Mutating a nanobody against a polymerase beta nucleotidyltransferase domain

The surface covered by this nanobody combined a helix near the target's N-terminus, a long lysine-rich loop, and a helix and strand near the C-terminus. The target was a polymerase beta nucleotidyltransferase domain-containing protein from a Bacillota bacterium. Every structure and every effect on binding described here came from computation, with no experiment behind it.

Target sequence: MNIMDLIDKNKKNIIKVAKKYNIEKVKVSALTKKGKKFKDKDIKLLISFNGENTLYDLLSFKKEINDILKRNIDVSTIESIHPDLRKHINETIEIL

Starting nanobody: EVQLVESGGGLVQAGGSLRLSCVASGIDSDHFYLAWYRQPPGNERDWVATIMGKMTQYADSVKGRFTVSRDNAKNTLYLQMNSLEPEDTATYYCWDGQGEIWGQGTLVTVSS

Computed backbone of the complex, before any changes:
Amino acid sequence: MNIMDLIDKNKKNIIKVAKKYNIEKVKVSALTKKGKKFKDKDIKLLISFNGENTLYDLLSFKKEINDILKRNIDVSTIESIHPDLRKHINETIEIL
Amino acid sequence: EVQLVESGGGLVQAGGSLRLSCVASGIDSDHFYLAWYRQPPGNERDWVATIMGKMTQYADSVKGRFTVSRDNAKNTLYLQMNSLEPEDTATYYCWDGQGEIWGQGTLVTVSS
């Protein structure tokens, strides 16, 4: 089962965990650099916290999501991605 | 090298339907991200729809009228456009989430 099917199957659980950490937006990103072969590890969750957060909150969310998915998916805040990729972020899949 | 070739455009009356195709050569069969954009005459390119695996997202202006789908065996992306309006007139492009260069696209003209 590929990573996108796992995310879709577990969508409700991902939303529950996101709300636990006061995350208001969760997007699924597959945007990569030109010419790079696309792999499962190029899939990441992009999130936005509602209010203040710590690095510990981000890492804890990542751990819980990876436990649910049985995968090692990257999780980043929307604010931390490269500006060139950020311009396409509203055009990605929105889970929350 | 990935190449994306759009086809299926043409002239259609308002209220009609059209199905666009995008053949993606050189792309891995497990590549998850494909999207449709459109550029109306004299305007900027607008996002239309995205498919990642089985998950889809649509621009508000096309929700309920357009359906994106994918045939992974053929590396082909489809856009089923129903209830077409003159405002849907544009050149339609597909994108794999990686390239910075757009193809020629396929022209859709919706007449009243």

Residues are numbered sequentially along each chain, without an antibody numbering scheme, and mutations always refer to the binder. In the starting model, CDR1 lay against the target's Met4, Ala30 and Phe38, CDR2 ran from Met4 across to Ile93, and Trp95 of CDR3 rested on the target's His88. The framework residues Tyr37 and Trp47 met the target's Glu91. Each variant was built on the best design so far, the current lead, and compared with it.

The run began with H31Y in CDR1, where the histidine lay against the target's Phe38. Against the starting design, the prediction came out better, and the variant became the current lead. The tyrosine kept Phe38, reached the target's Asn2, Met4 and Lys39, and hydrogen-bonded to both the backbone and side chain of Asp40. The binder's Asp30 also gained a hydrogen bond from its backbone to the target's Asn2, although neighbouring Phe32 gave up some packing. The longer, hydroxyl-tipped ring probably bridged a gap that histidine could not.

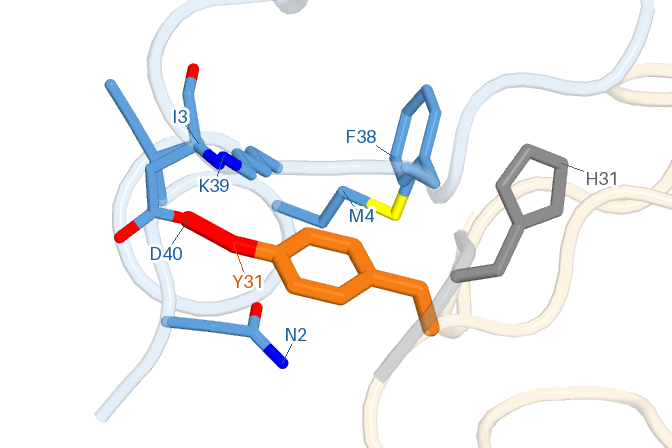
H31Y is shown with the old side chain in gray, the new one in orange, and target residues including Met4, Phe38 and Asp40 in blue. These views use one predicted model apiece and draw its polar contacts as dashes; the discussion ignores those that don't recur across predictions.

Y31R exchanged that tyrosine, with its packing and its bonds to the target's Asp40, for arginine. The Y31R interface was predicted to bind worse. Arginine kept only the contact with Phe38. A positive charge might have seemed a natural partner for Asp40, but no salt bridge formed, which suggested that shape mattered more here than charge.

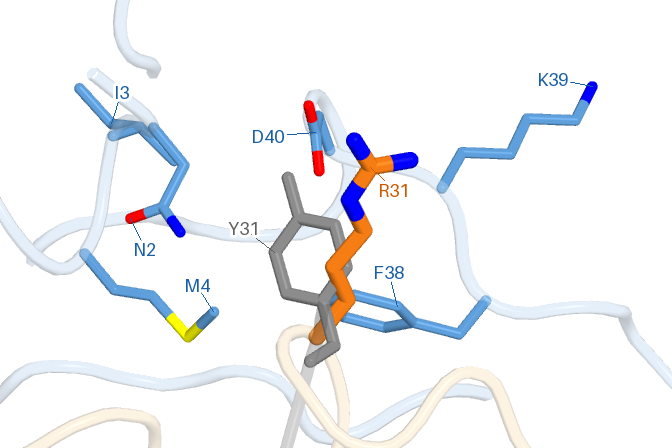
Y31R is shown with the target's Met4, Phe38, Lys39 and Asp40.

One variant combined D30E, M52L, M55S and Q98A. In the binder, Asp30 had bonded to the target's Asn2, Gln98 had touched Phe38, and the two CDR2 methionines had covered a largely hydrophobic patch including Met4, Val28 and Ile93. Relative to the current lead, these mutations made a far poorer predicted binder. Leu52 and Ser55 covered less of the patch, although the serine bonded to the target's Asp8. Glu30 still bonded to Asn2 but sat near the like charge of the target's Asp5, while Ala98 kept Phe38. Lost packing and charge repulsion were both plausible causes, and could not be separated.

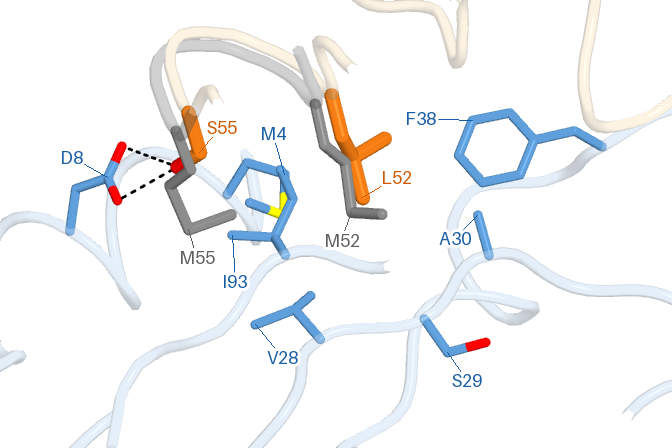
M52L and M55S are shown with target residues including Met4, Asp8, Val28 and Ile93.

D30P altered the CDR1 residue whose backbone bonded to the target's Asn2. Compared with the current lead, the computed result was far worse. Proline only grazed Asn2, and the adjacent Tyr31 lost its bond to the side chain of the target's Asp40. Proline has no amide hydrogen and restricts the backbone, so it may have disturbed the local loop geometry.

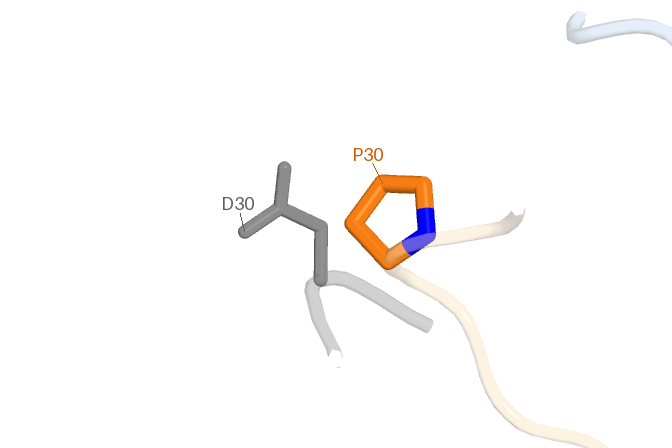
D30P is shown alone, with no target residue close enough to be drawn.

Y31V, W95L, Q98Y and G99Y were introduced together. Beyond Tyr31 and its bonds to the target's Asp40, they affected CDR3, where Trp95 rested on the target's His88, Gln98 touched Phe38, and Gly99 brushed Lys34 and Gly35. For this variant, the modelled interface bound far worse. The new tyrosines found the target's Thr32, Gly35 and Phe38, but Val31 made no bonds to Asp40, Leu95 left His88, and the binder's Trp47 came off Glu91. Added packing on the loop apparently did not repay these losses, though no single mutation could be blamed.

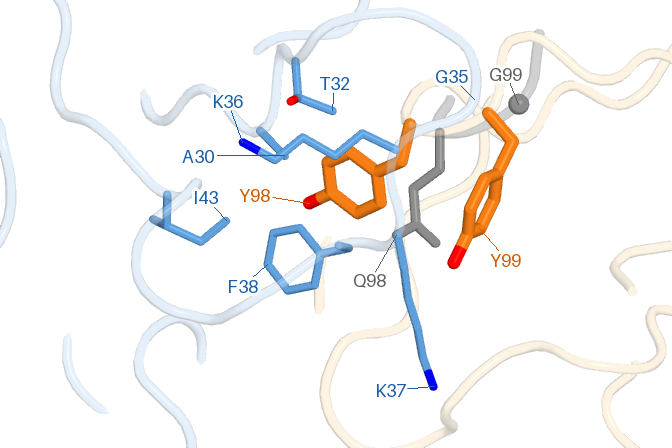
Q98Y and G99Y are shown with target residues including Thr32, Gly35 and Phe38.

T50K changed a CDR2 threonine that bonded to the backbone of the target's Glu91 and lay against Ile93. It left the nanobody a poorer predicted binder than the current lead. Lysine kept Ile93 but bonded instead to the backbones of the target's Asn90 and Thr92, and the binder's Trp47 lost Glu91. A short side chain probably suited this close approach better.

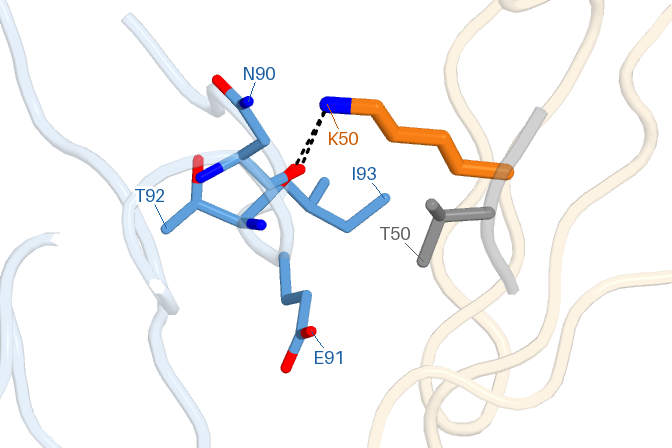
T50K is shown with the target's Asn90, Glu91, Thr92 and Ile93.

Y33V shortened a CDR1 residue that lay on the target's Ala30 and Phe38. Set against the current lead, the prediction was worse. Valine held Ala30 but no longer reached Phe38, and despite some new contacts elsewhere, the binder's Asp30 and Tyr31 withdrew from the target's N-terminal residues. The position seemed to need more reach than valine offered.

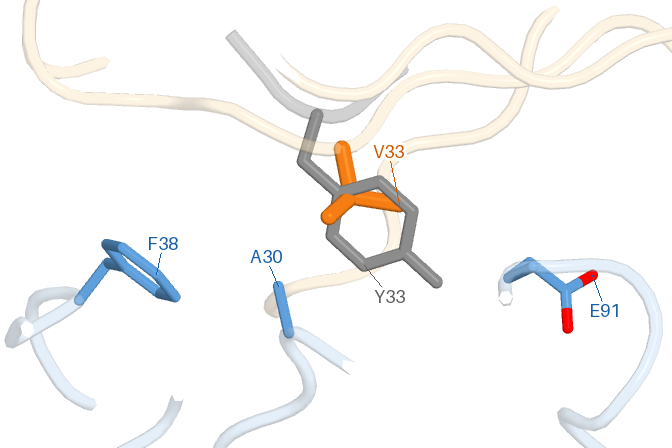
Y33V is shown with the target's Ala30, Phe38 and Glu91.

D30Y returned to the binder's aspartate and its backbone bond to the target's Asn2. The D30Y interface was expected to bind far worse. Tyrosine lay against Asn2, but the hydrogen bond was gone. Since tyrosine retains an amide hydrogen, the loss of that hydrogen in proline could not be the whole story at this position. Aspartate may have helped shape the loop, but the contacts did not explain so large a drop.

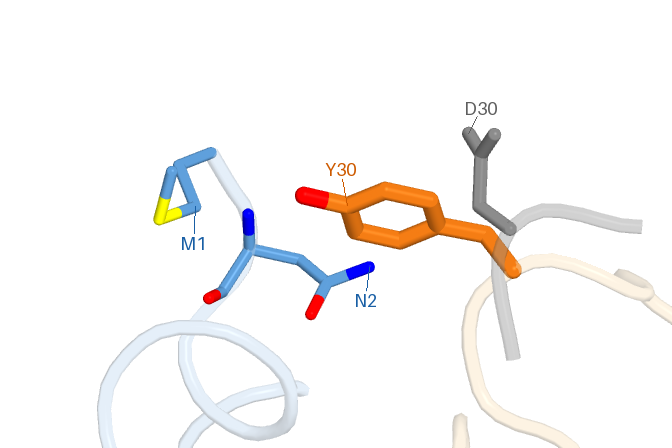
D30Y is shown with the target's Met1 and Asn2.

M55K replaced the CDR2 methionine that spanned the target's Met4, Ile7, Asp8, Val28 and Ile93. Relative to the current lead, it gave a far poorer predicted binder. The model could not place the complex reliably, so no new contacts could be read. Lysine has a similar length to methionine, but its charge was probably unwelcome on this greasy patch, even with Asp8 nearby.

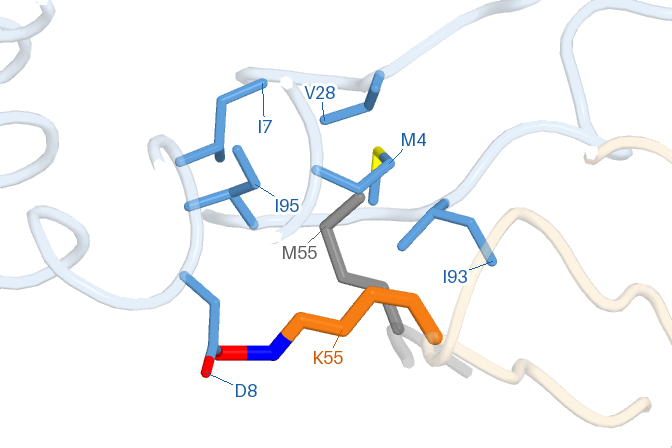
M55K is shown with target residues including Met4, Ile7, Asp8 and Ile93.

Y33R put arginine in place of the tyrosine lying on the target's Ala30 and Phe38. The computed outcome was about the same as for the current lead, which was retained. Arginine let go of Ala30 and kept Phe38, the reverse of valine. Reaching Phe38 therefore looked more important than having a ring, and arginine's long, flat-ended side chain could plausibly do that job.

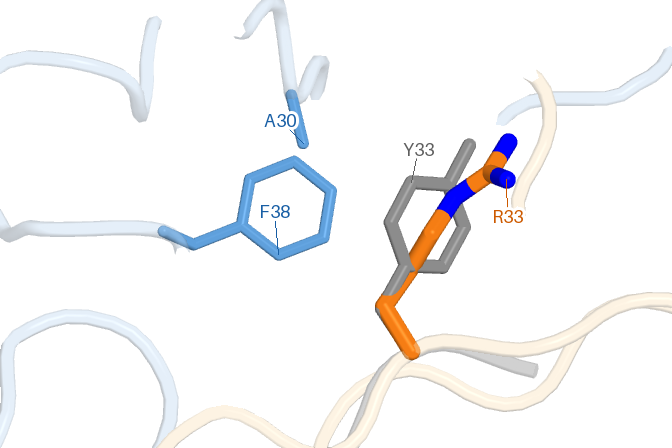
Y33R is shown with the target's Ala30 and Phe38.

Y31F removed only the hydroxyl from the tyrosine that bonded to the target's Asp40. For this variant, the interface was predicted to bind worse. Both bonds to Asp40 disappeared, and the ring made only glancing contact with Met4 and Phe38. The hydroxyl appeared to hold the ring in its packing position as well as supplying polar contacts.

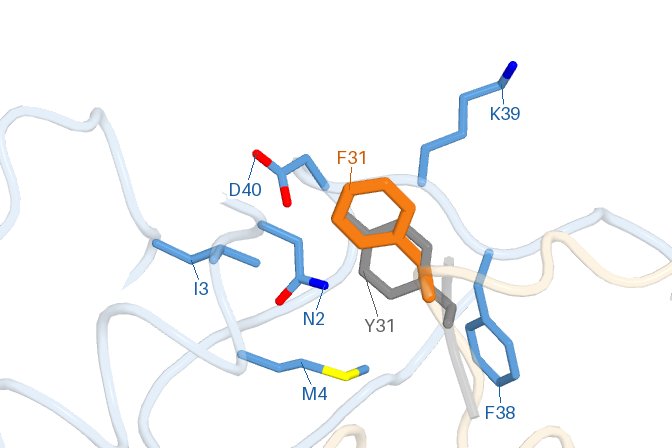
Y31F is shown with target residues including Met4, Phe38 and Asp40.

E100R reversed the charge of a CDR3 glutamate that formed a salt bridge with the target's Lys87. It made the nanobody a better predicted binder and became the current lead. Arginine gave up the salt bridge, bonded to the backbone of the target's Thr32 and lay along Lys34. The binder's Gln98 left Phe38 and formed a backbone-to-backbone bond with Gly35. Charge alone would have argued against arginine beside a lysine-rich loop, so the gain probably came from engaging that loop's main chain.

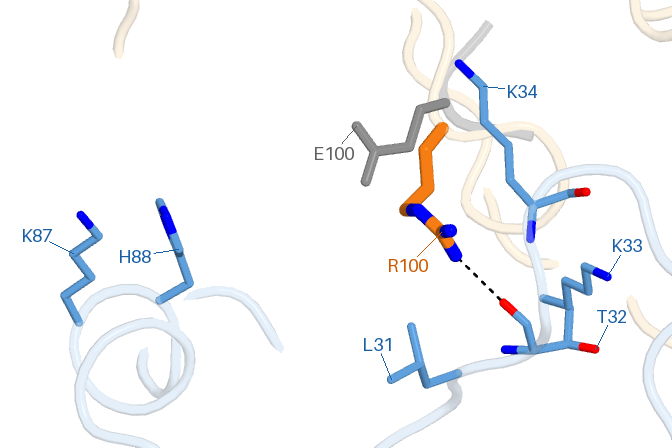
E100R is shown with target residues including Thr32, Lys34 and Lys87.

D28P, Y31L, F32V and Y33D together rewrote much of CDR1. The binder's Asp28 had touched the target's Lys37, Tyr31 had bonded to Asp40, Phe32 had grazed Met4, and Tyr33 had covered Ala30 and Phe38. Against the current lead, the prediction was far worse, and no dependable binding arrangement emerged. Losing both tyrosines was a likely contributor, given the earlier single mutations, but the individual effects were unresolved.

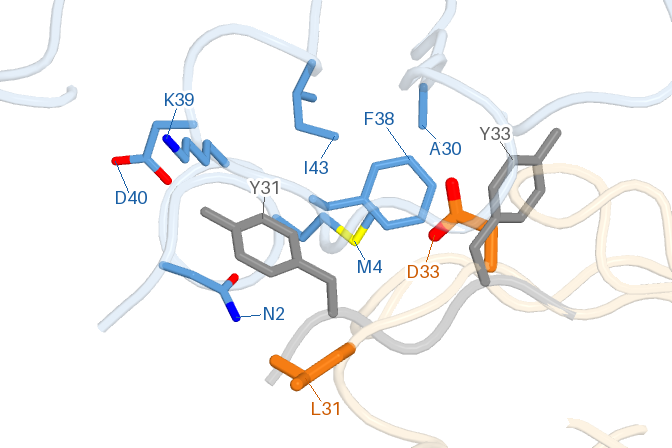
Y31L and Y33D are shown with the variant laid onto the earlier design's pose, near target residues including Ala30, Phe38 and Asp40.

Another variant combined G53F in CDR2 with G97L, Q98G and R100K in CDR3. The binder's Gly53 and Gly97 had only brushed the target's Met4 and Phe38, respectively. Gln98 had bonded to Gly35 and touched Lys36, and Arg100 had held Thr32 and Lys34. The modelled interface bound better, and all four mutations passed into the current lead. Phe53 covered the target's Asn2, Met4 and Asp5, and Leu97 bridged Phe38 and Glu91. Gly98 made a main-chain bond with Lys36, while Lys100 kept the Thr32 bond and lay along the loop through Gly35. The binder's Tyr33 gained the target's Met4 and Ile43 as Tyr31 released them. Filling spare space and fitting the loop more closely could both have helped, but the credit belonged to the set.

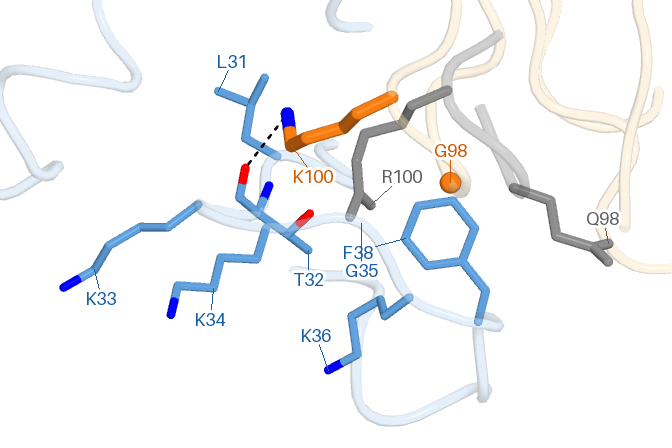
R100K and Q98G are shown with target residues including Thr32, Lys34, Gly35 and Lys36.

K100N shortened the lysine that ran along the target's loop from Thr32 to Gly35. Relative to the current lead, it produced a poorer predicted binder. Asparagine made no bond to Thr32 and hardly met the loop, and the binder's Gly98 lost its bond with Lys36. Both arginine and lysine had reached the Thr32 backbone, so the position seemed to favor a long hydrogen-bond donor.

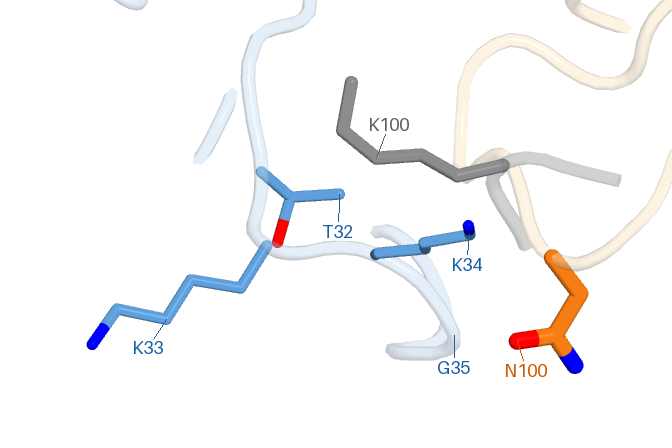
K100N is shown with the target's Thr32, Lys33, Lys34 and Gly35.

T50H placed a ring where threonine bonded to the backbone of the target's Glu91 and touched Ile93. The computed result was far worse than for the current lead, with no trustworthy placement of the binder. As with lysine, a larger residue probably fitted poorly, and a rigid ring would have had less freedom to move aside.

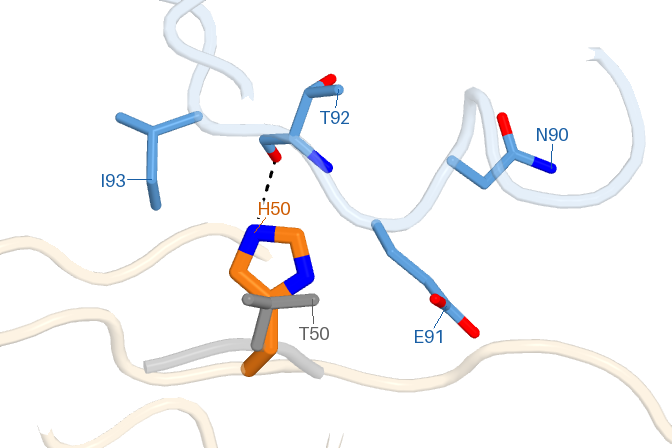
T50H is shown with the target's Asn90, Glu91, Thr92 and Ile93.

Y31F was then tried in the newer background, where the tyrosine touched the target's Phe38 and Lys39 and still bonded to Asp40. The interface was again predicted to bind worse. Phenylalanine lay against Asp40 without bonding to it and lost the other contacts, supporting a role for the hydroxyl in both backgrounds.

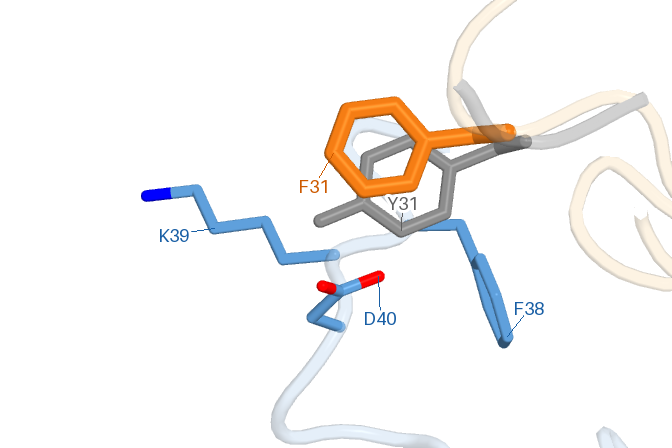
Y31F is shown with the target's Phe38, Lys39 and Asp40.

G98E added an acidic side chain to the glycine whose backbone paired with that of the target's Lys36. Relative to the current lead, it made a far poorer predicted binder, and the model settled on no reliable complex. The nearby lysines evidently offered no rescue. Glutamine had been accommodated here in earlier leads, so the cause might have been the charge, or a need for glycine specific to the remodelled CDR3.

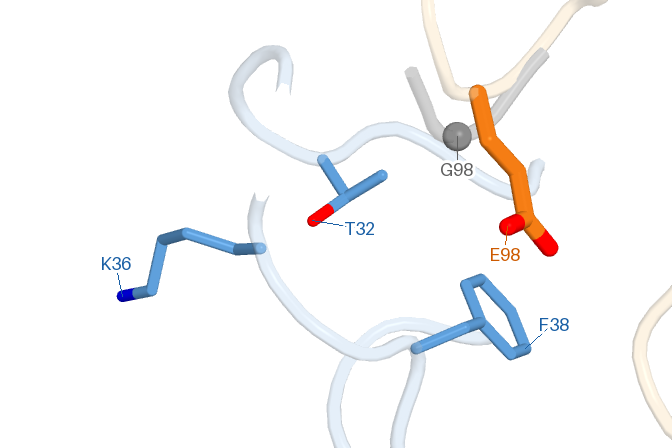
G98E is shown with the target's Thr32, Lys36 and Phe38.

The best design overall carried H31Y, G53F, G97L, Q98G and E100K. It was predicted to bind far better than the starting nanobody, and its interface was modelled with confidence.

Final nanobody: EVQLVESGGGLVQAGGSLRLSCVASGIDSDYFYLAWYRQPPGNERDWVATIMFKMTQYADSVKGRFTVSRDNAKNTLYLQMNSLEPEDTATYYCWDLGGKIWGQGTLVTVSS

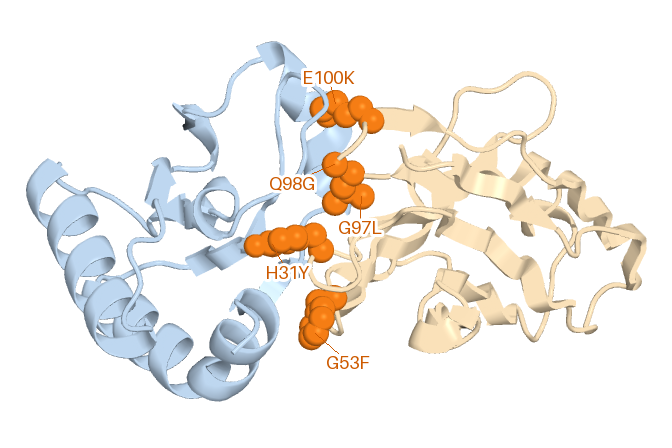
The whole final complex is shown with the target in pale blue, the binder in pale orange, and side chains that differ from the start as orange spheres.

For this target, the predictions favored a tyrosine at binder position 31 to bond with the target's Asp40, a side chain at 33 long enough to reach Phe38, and aspartate at 30. They favored hydrophobic cover for the target's Met4 and Ile93, supplied by the binder's Met52, Phe53 and Met55, and a small threonine at 50 against the backbone of Glu91. The binder's Tyr37, Trp47 and Trp95 completed the contacts around the target's His88 and Glu91, though none was tested alone. In CDR3, they favored Leu97 and Gly98, as parts of a combination, with lysine or arginine at 100 to reach the backbone of the target's loop. They disfavored proline or tyrosine at 30, losing the hydroxyl at 31, short residues at 33 or 100, bulk at 50, lysine at 55 and glutamate at 98. A nearby opposite charge was a poor guide to mutation, and the predictions more often favored close packing and hydrogen bonds to the target's main chain.